The binder covered a face of an S-protein homolog from fabids, where neighbouring strands present aromatic and charged side chains and an adjoining loop displays a phenylalanine and a tryptophan. All structures and binding effects described here were predicted by computation, and none was measured.

Target sequence: MTVNITNEISGVNNQLTVHCKSGDDDLGVHKLPHLVSYTFTFRPNFWGSTLFYCKFQWSSWLHYFDIYKDSRDNLRCNQTLCLWIISEKGICMFNYDTKNYDYCYAWPLAK

Starting binder sequence: MEKMKKRLEALLAAGDAGSEEERDQFAYDLERYQEMLRTALKNGPFADPAKNREYLRRLREYREMIALLREVLARARARAAQ

The binder was an 82-residue helical minibinder. Its second helix lay across the target's strands, near K21, L51, Y53, Y64 and D66, while its third helix and the preceding loop met target F46 and W47.

## Mutant 1

After Y28I+D29R+E54H, predicted affinity was far lower than for the starting design, and the complex could not be modelled reliably. Binder Y28 had rested against target Y53 and Y64 and hydrogen-bonded to D66. Binder D29 had paired with target K21 and hydrogen-bonded to Y53, while binder E54 had lain against target F46 and W47. Arginine at 29 might repel the target lysine, but no edit could be blamed separately.

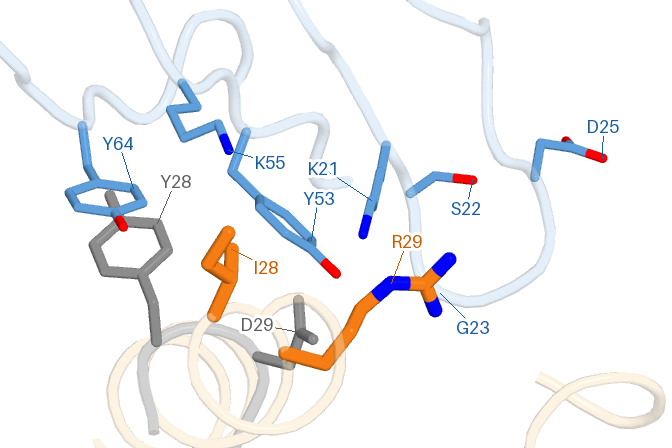
Binder edits D29R and Y28I near target K21, Y53 and Y64, with old side chains in gray, new ones in orange and target residues in blue. The close-ups each come from a single predicted structure, whose polar contacts are dashed; the discussion ignores those that don't recur across predictions.

## Mutant 2

The computed effect of E21N+R32E+M36K on binding was a large reduction, with no dependable placement of the binder. Binder E21 and R32 had formed salt bridges with target K55 and D66, respectively, and binder M36 had covered target G23 and L51. The edits neutralized one charge, reversed another and added a third at a nonpolar contact, any of which could have hurt.

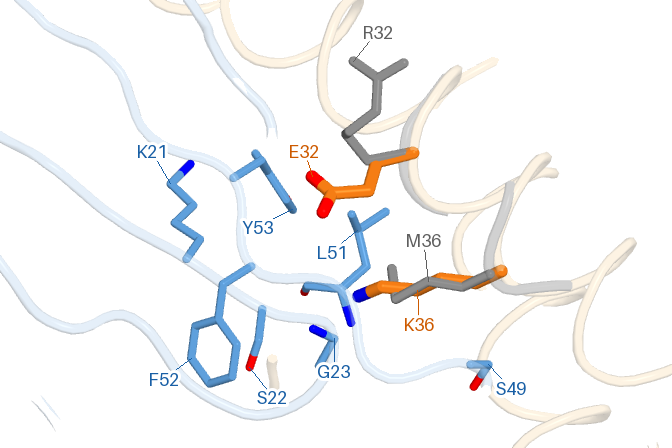
R32E and M36K, overlaid on the earlier design's pose, near target G23, L51 and Y53.

## Mutant 3

The binder was changed by D29N alone. What followed was a severe predicted impairment, and the binding pose became uncertain. Asparagine is about the size of aspartate and can still hydrogen-bond, but it has no charge for a salt bridge with target K21. This suggested that the carboxylate itself mattered beside target K21 and Y53.

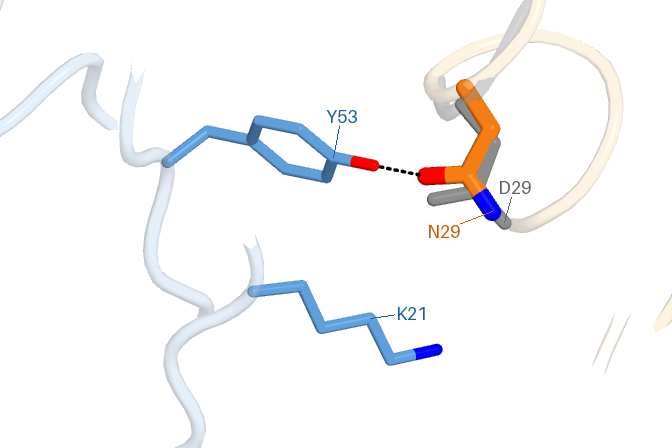
D29N beside target K21 and Y53.

## Mutant 4

With D29W+R32K+E54Y, the modelled association seemed to deteriorate sharply, and no trustworthy pose emerged. Lysine kept the charge at binder position 32, though with less reach toward target D66, and tyrosine added bulk where binder E54 had met the target's aromatic loop. Losing the carboxylate at 29 could have been enough, given mutant 3.

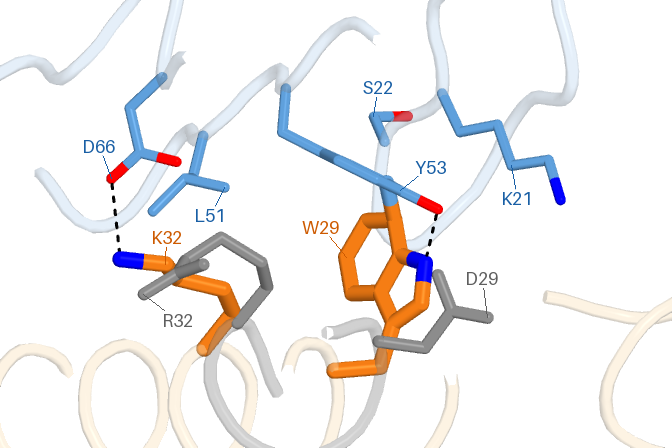
R32K and D29W among target K21, L51, Y53 and D66.

## Mutant 5

After Y28L+T39V+A40G, predicted affinity was lower. Binder L28 still touched target Y53 and Y64 but had no hydroxyl to offer D66. Binder V39 kept the contact with target S49, and G40, like the alanine, only grazed W47 and S49. Binder Y55 gained contact with target F46, while binder E21 and Q25 lost target K55 and Y64, respectively. The missing polar bonds may have contributed, as may glycine's tendency to loosen a helix.

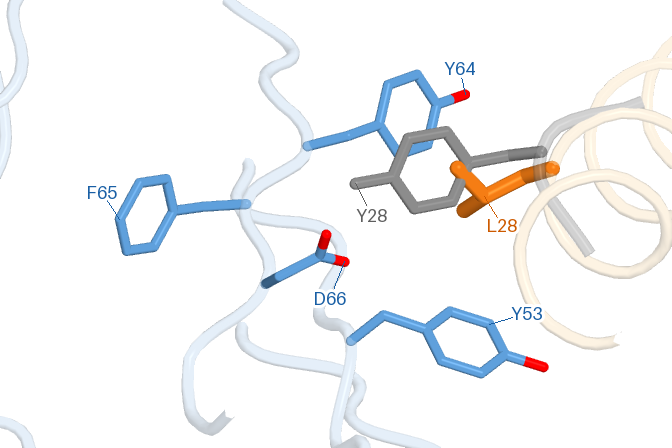
Y28L beside target Y53, Y64 and D66.

## Mutant 6

The predicted effect of Y28I+Y33I+Y55H, still judged against the starting design, was a large reduction, and the binder's position was unresolved. Besides Y28, this removed binder Y33, which had lain against target G23 and hydrogen-bonded to its backbone, and binder Y55, which had touched target W47. Smaller side chains probably covered these surfaces less well.

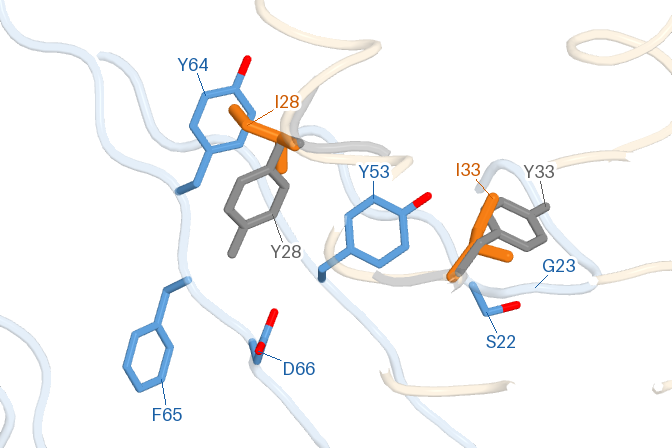
Y28I and Y33I, overlaid on the earlier design's pose, near target G23, Y53, Y64 and D66.

## Mutant 7

The binder received R32M+Y33L+F46I, and computed binding was badly impaired. Binder M32 retained contact with target L51 and Y53 but lost the salt bridge to D66. Binder L33 lost the hydrogen bond to target G23 and hardly reached it. Binder F46 had nestled against target F46 and W47, whereas isoleucine only brushed W47. Binder Y62 also lost its bond to target S49. Hydrophobic character alone seemed insufficient to replace this set of side chains.

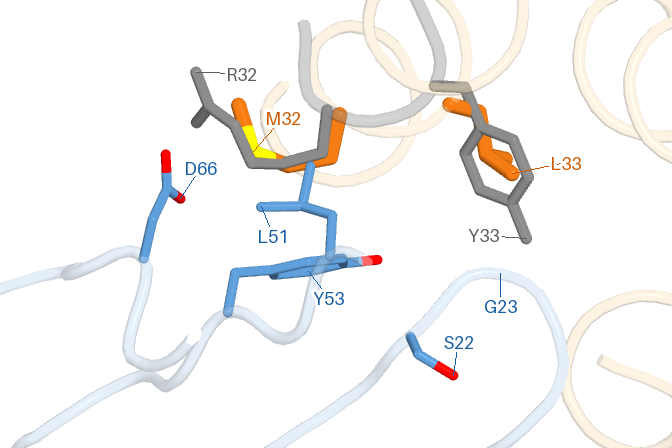
R32M and Y33L near target G23, L51, Y53 and D66.

## Mutant 8

With R32T+A40R+R58V, the predicted association seemed to deteriorate greatly, leaving no credible pose. Binder R32 had stretched over target L51 and Y53 to D66, and binder R58 had touched target W47 while pairing with D24. Short, neutral side chains cannot fill such double roles, and arginine at 40 may have crowded the target loop. These explanations could not be separated.

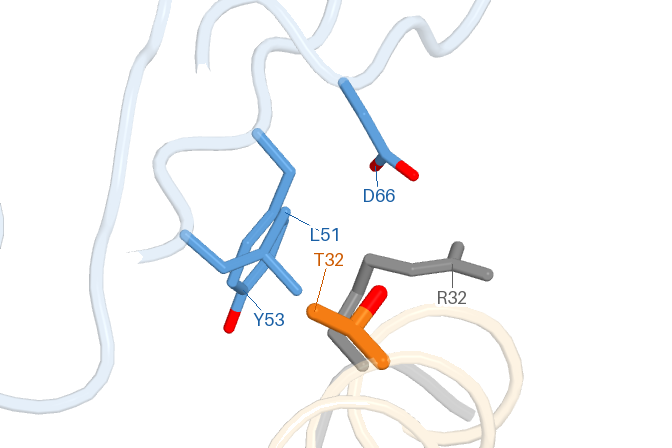
R32T, overlaid on the earlier design's pose, beside target L51, Y53 and D66.

## Mutant 9

After Q25W, predicted affinity was higher, and this mutant became the best design so far. Binder Q25 had touched only target Y64. Tryptophan spread across target K21, Y53, C54, K55 and Y64, and its backbone hydrogen-bonded to Y64. The broad ring probably suited a patch made of tyrosine rings and the nonpolar stems of lysines. Q25W was carried forward.

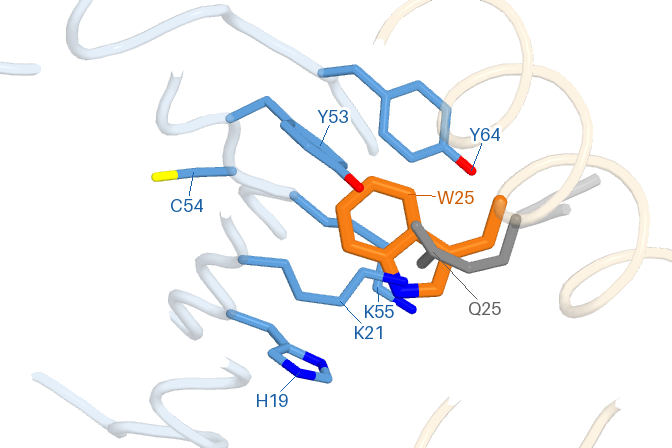
Q25W among target K21, Y53, C54, K55 and Y64.

## Mutant 10

The computed effect of K51M, judged against the Q25W design, was neutral, and the edit was not kept. Lysine and methionine at binder position 51 both leaned on target F46. That contact apparently needed no positive charge.

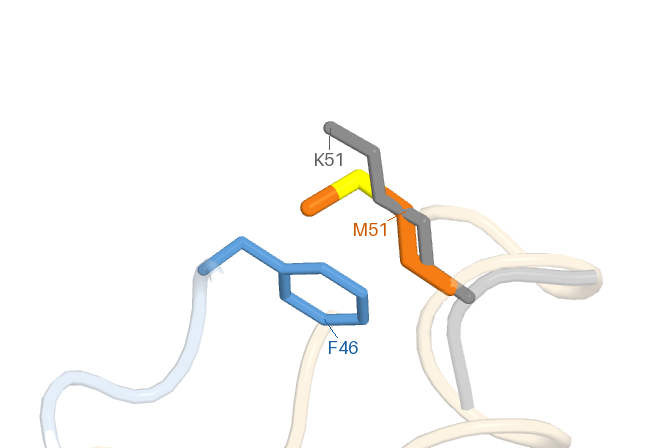
Binder edit K51M beside target F46.

## Mutant 11

The binder was changed by K3V+R32Y+A40S, and a large predicted impairment followed. Binder V3 lost the lysine's contact with target D26. Binder Y32 kept target L51 and Y53, reached S22 and hydrogen-bonded to the G23 backbone, but gave up the D66 salt bridge. Meanwhile binder Y33 lost its own bond to G23, and binder M1 shifted its backbone bond from target D24 to G23. Binder S40, replacing an alanine against target W47, hydrogen-bonded to W47 and S49. The new bonds apparently did not make up for the losses.

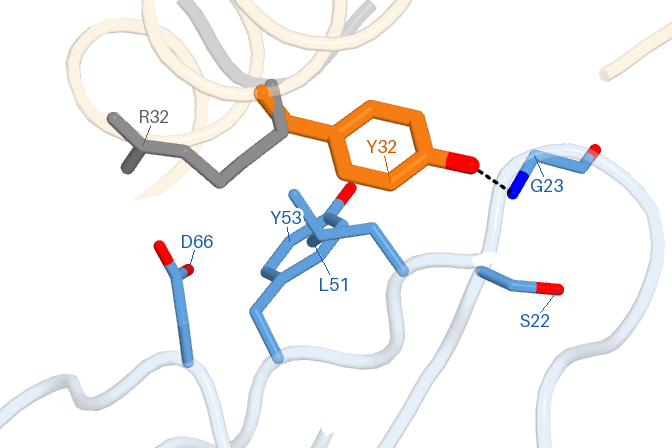
R32Y near target S22, G23, L51, Y53 and D66.

## Mutant 12

With G15Q, the modelled association seemed to hold, and the best design so far was unchanged. Neither residue at this binder loop position made lasting contact with the target, consistent with the neutral result.

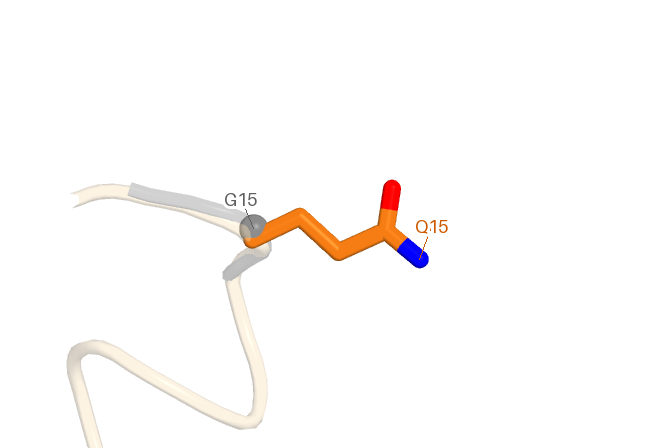
G15Q, with no target residue close enough to be drawn.

## Mutant 13

After E21F+A40E+Y62M, predicted affinity was much lower. Binder E21 had paired with target K55, hydrogen-bonded to Q57 and touched L62, whereas phenylalanine only rested on Q57. Binder E40 traded contact with target W47 for a hydrogen bond to S49, and binder M62 lost the tyrosine's bonds to both. Binder D24 gained a bond to target Y64, but binder E35 left target L51, and binder F46 and K51 left target F46. Both ends of the interface appeared to have loosened.

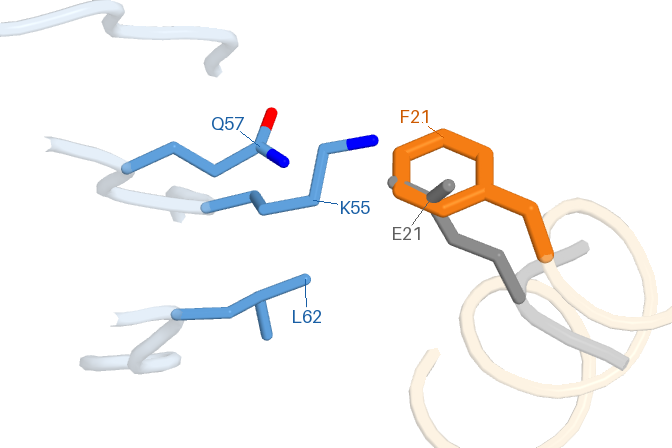
E21F beside target K55, Q57 and L62.

## Mutant 14

The predicted effect of E2K+R23I+L69I was an improvement over the Q25W design. None of these binder positions held a stable contact with the target before or after, so contacts did not explain the gain. Changes in the binder's own packing or charge distribution were possible causes. All three edits were carried forward with Q25W as the best design so far.

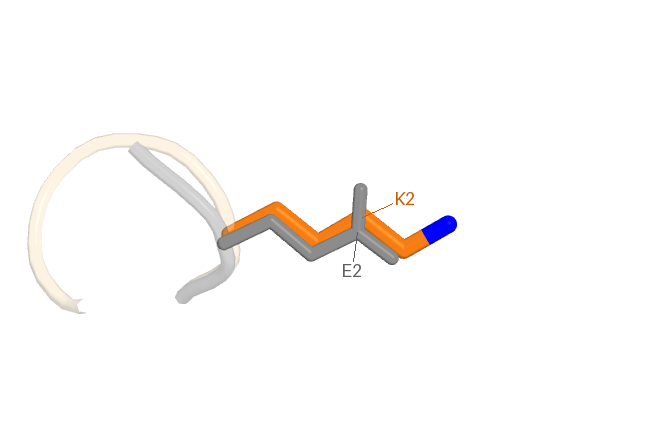
E2K, with no target residue close enough to be drawn.

## Mutant 15

The binder was changed by Y33L, and computed binding fell far below that of mutant 14. Binder Y33 lay against target G23 in that design without the earlier hydrogen bond, and leucine scarcely reached it. Binder M36 gained contact with target S22 and Y53, while binder Y62 lost its bond to target W47. Glycine leaves the backbone exposed, and a long, flat ring probably covered it better than a branched side chain.

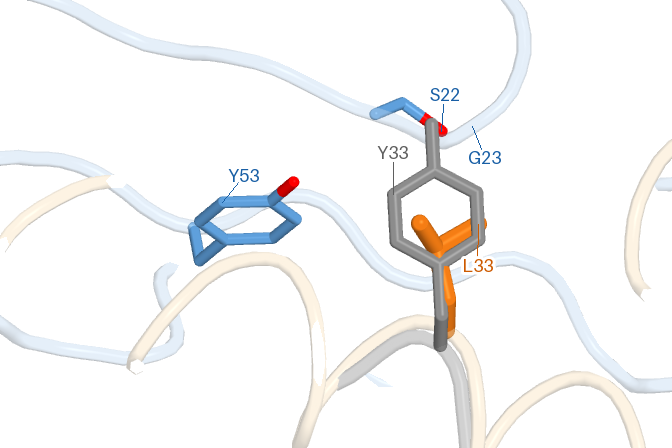
Y33L near target S22, G23 and Y53.

## Mutant 16

With M4D+M36N+N43Q, the predicted association seemed to deteriorate steeply. Binder M4 had only skimmed target K21 and Y53, whereas aspartate paired with K21 but sat near the like-charged D26. Binder N36 largely lost the methionine's contacts with target G23 and L51. Binder Q43 preserved the asparagine's contact and backbone bond with target W47. Binder K3 and E54 lost target D26 and F46, respectively, and binder E35 lost its salt bridge to target K69. Charge repulsion and thinner nonpolar coverage were both plausible causes.

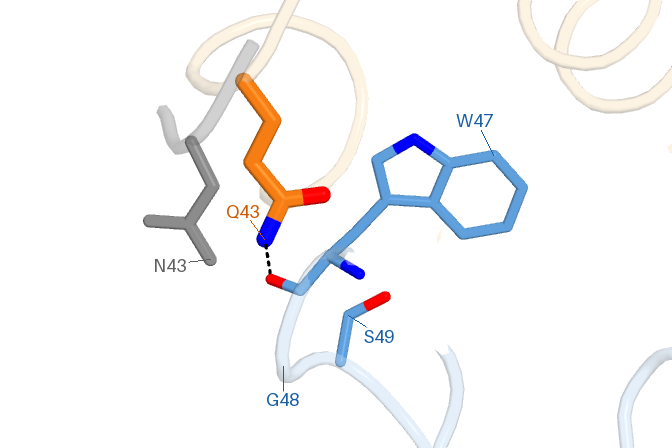
N43Q beside target W47, G48 and S49.

## Mutant 17

After E54A, predicted affinity was about the same, and the edit was not retained. Alanine made only faint contact with target F46 and W47, where the glutamate had rested, and binder Y62 lost its bond to W47. These interactions seemed dispensable, which also made that lost bond an unlikely sole explanation for mutant 15.

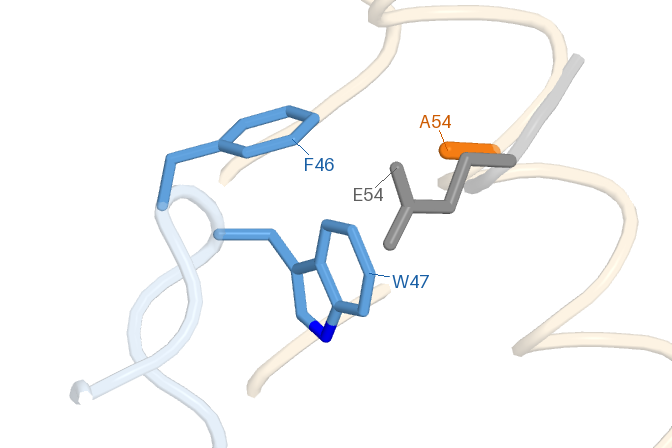
E54A beside target F46 and W47.

## Mutant 18

The modelled effect of T39N was neutral, so it was not adopted. Asparagine touched target S49 as threonine had, and binder Y62 gained a close contact with S49. Either small polar side chain seemed adequate here.

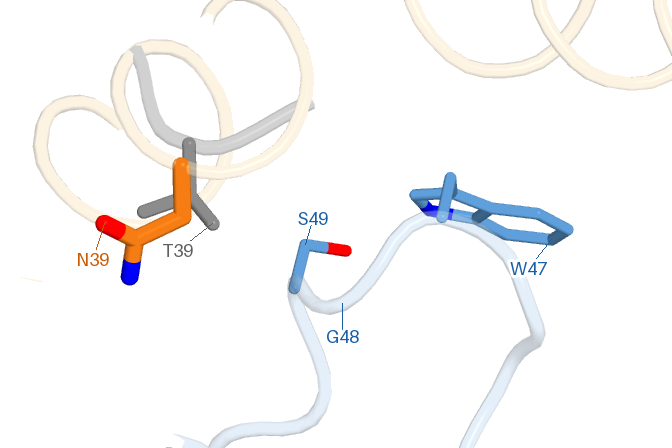
T39N near target W47, G48 and S49.

## Final design

The best design overall was mutant 14, carrying E2K+R23I+Q25W+L69I. It was predicted to bind far better than the starting design, with a confidently modelled interface.

Final binder sequence: MKKMKKRLEALLAAGDAGSEEEIDWFAYDLERYQEMLRTALKNGPFADPAKNREYLRRLREYREMIALIREVLARARARAAQ

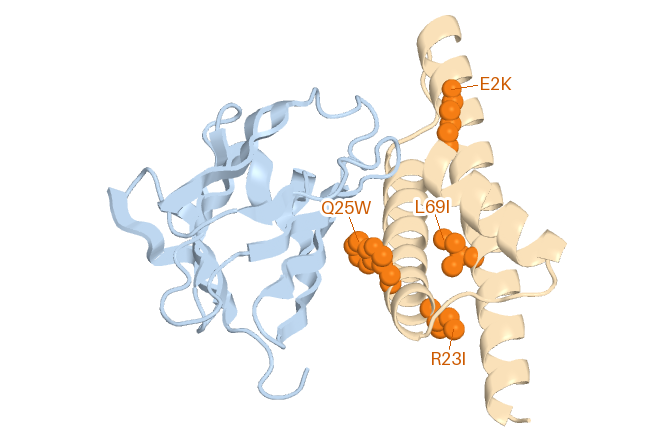
The final complex, with the target in pale blue, the binder in pale orange and the side chains that differ from the start as orange spheres.

## What the predictions favored

Single edits gave the clearest evidence, all of it on the binder's second helix. The predictions favored tryptophan at 25 over the target patch around Y53 and Y64, aspartate at 29 against target K21 and Y53, and tyrosine at 33 over target G23. Neutralizing D29 or shortening Y33 to leucine was very costly in the models.

Evidence from combined edits was less direct. It favored binder Y28 and R32, which join nonpolar contact with a polar bond to target D66, along with an acidic residue at 21 facing target K55 and methionine at 36 over target L51. Every mutant that replaced R32 was predicted to be far worse, though each also carried other edits.

Around target F46 and W47, the favored design kept binder F46, N43, Y55, R58 and Y62, none of which was tested alone, while binder positions 39, 51 and 54 each tolerated a substitution. Overall, the predictions favored broad aromatic coverage with matched charges, and argued against trading those rings for smaller aliphatic side chains or giving up the charge pairs with target K21 and D66.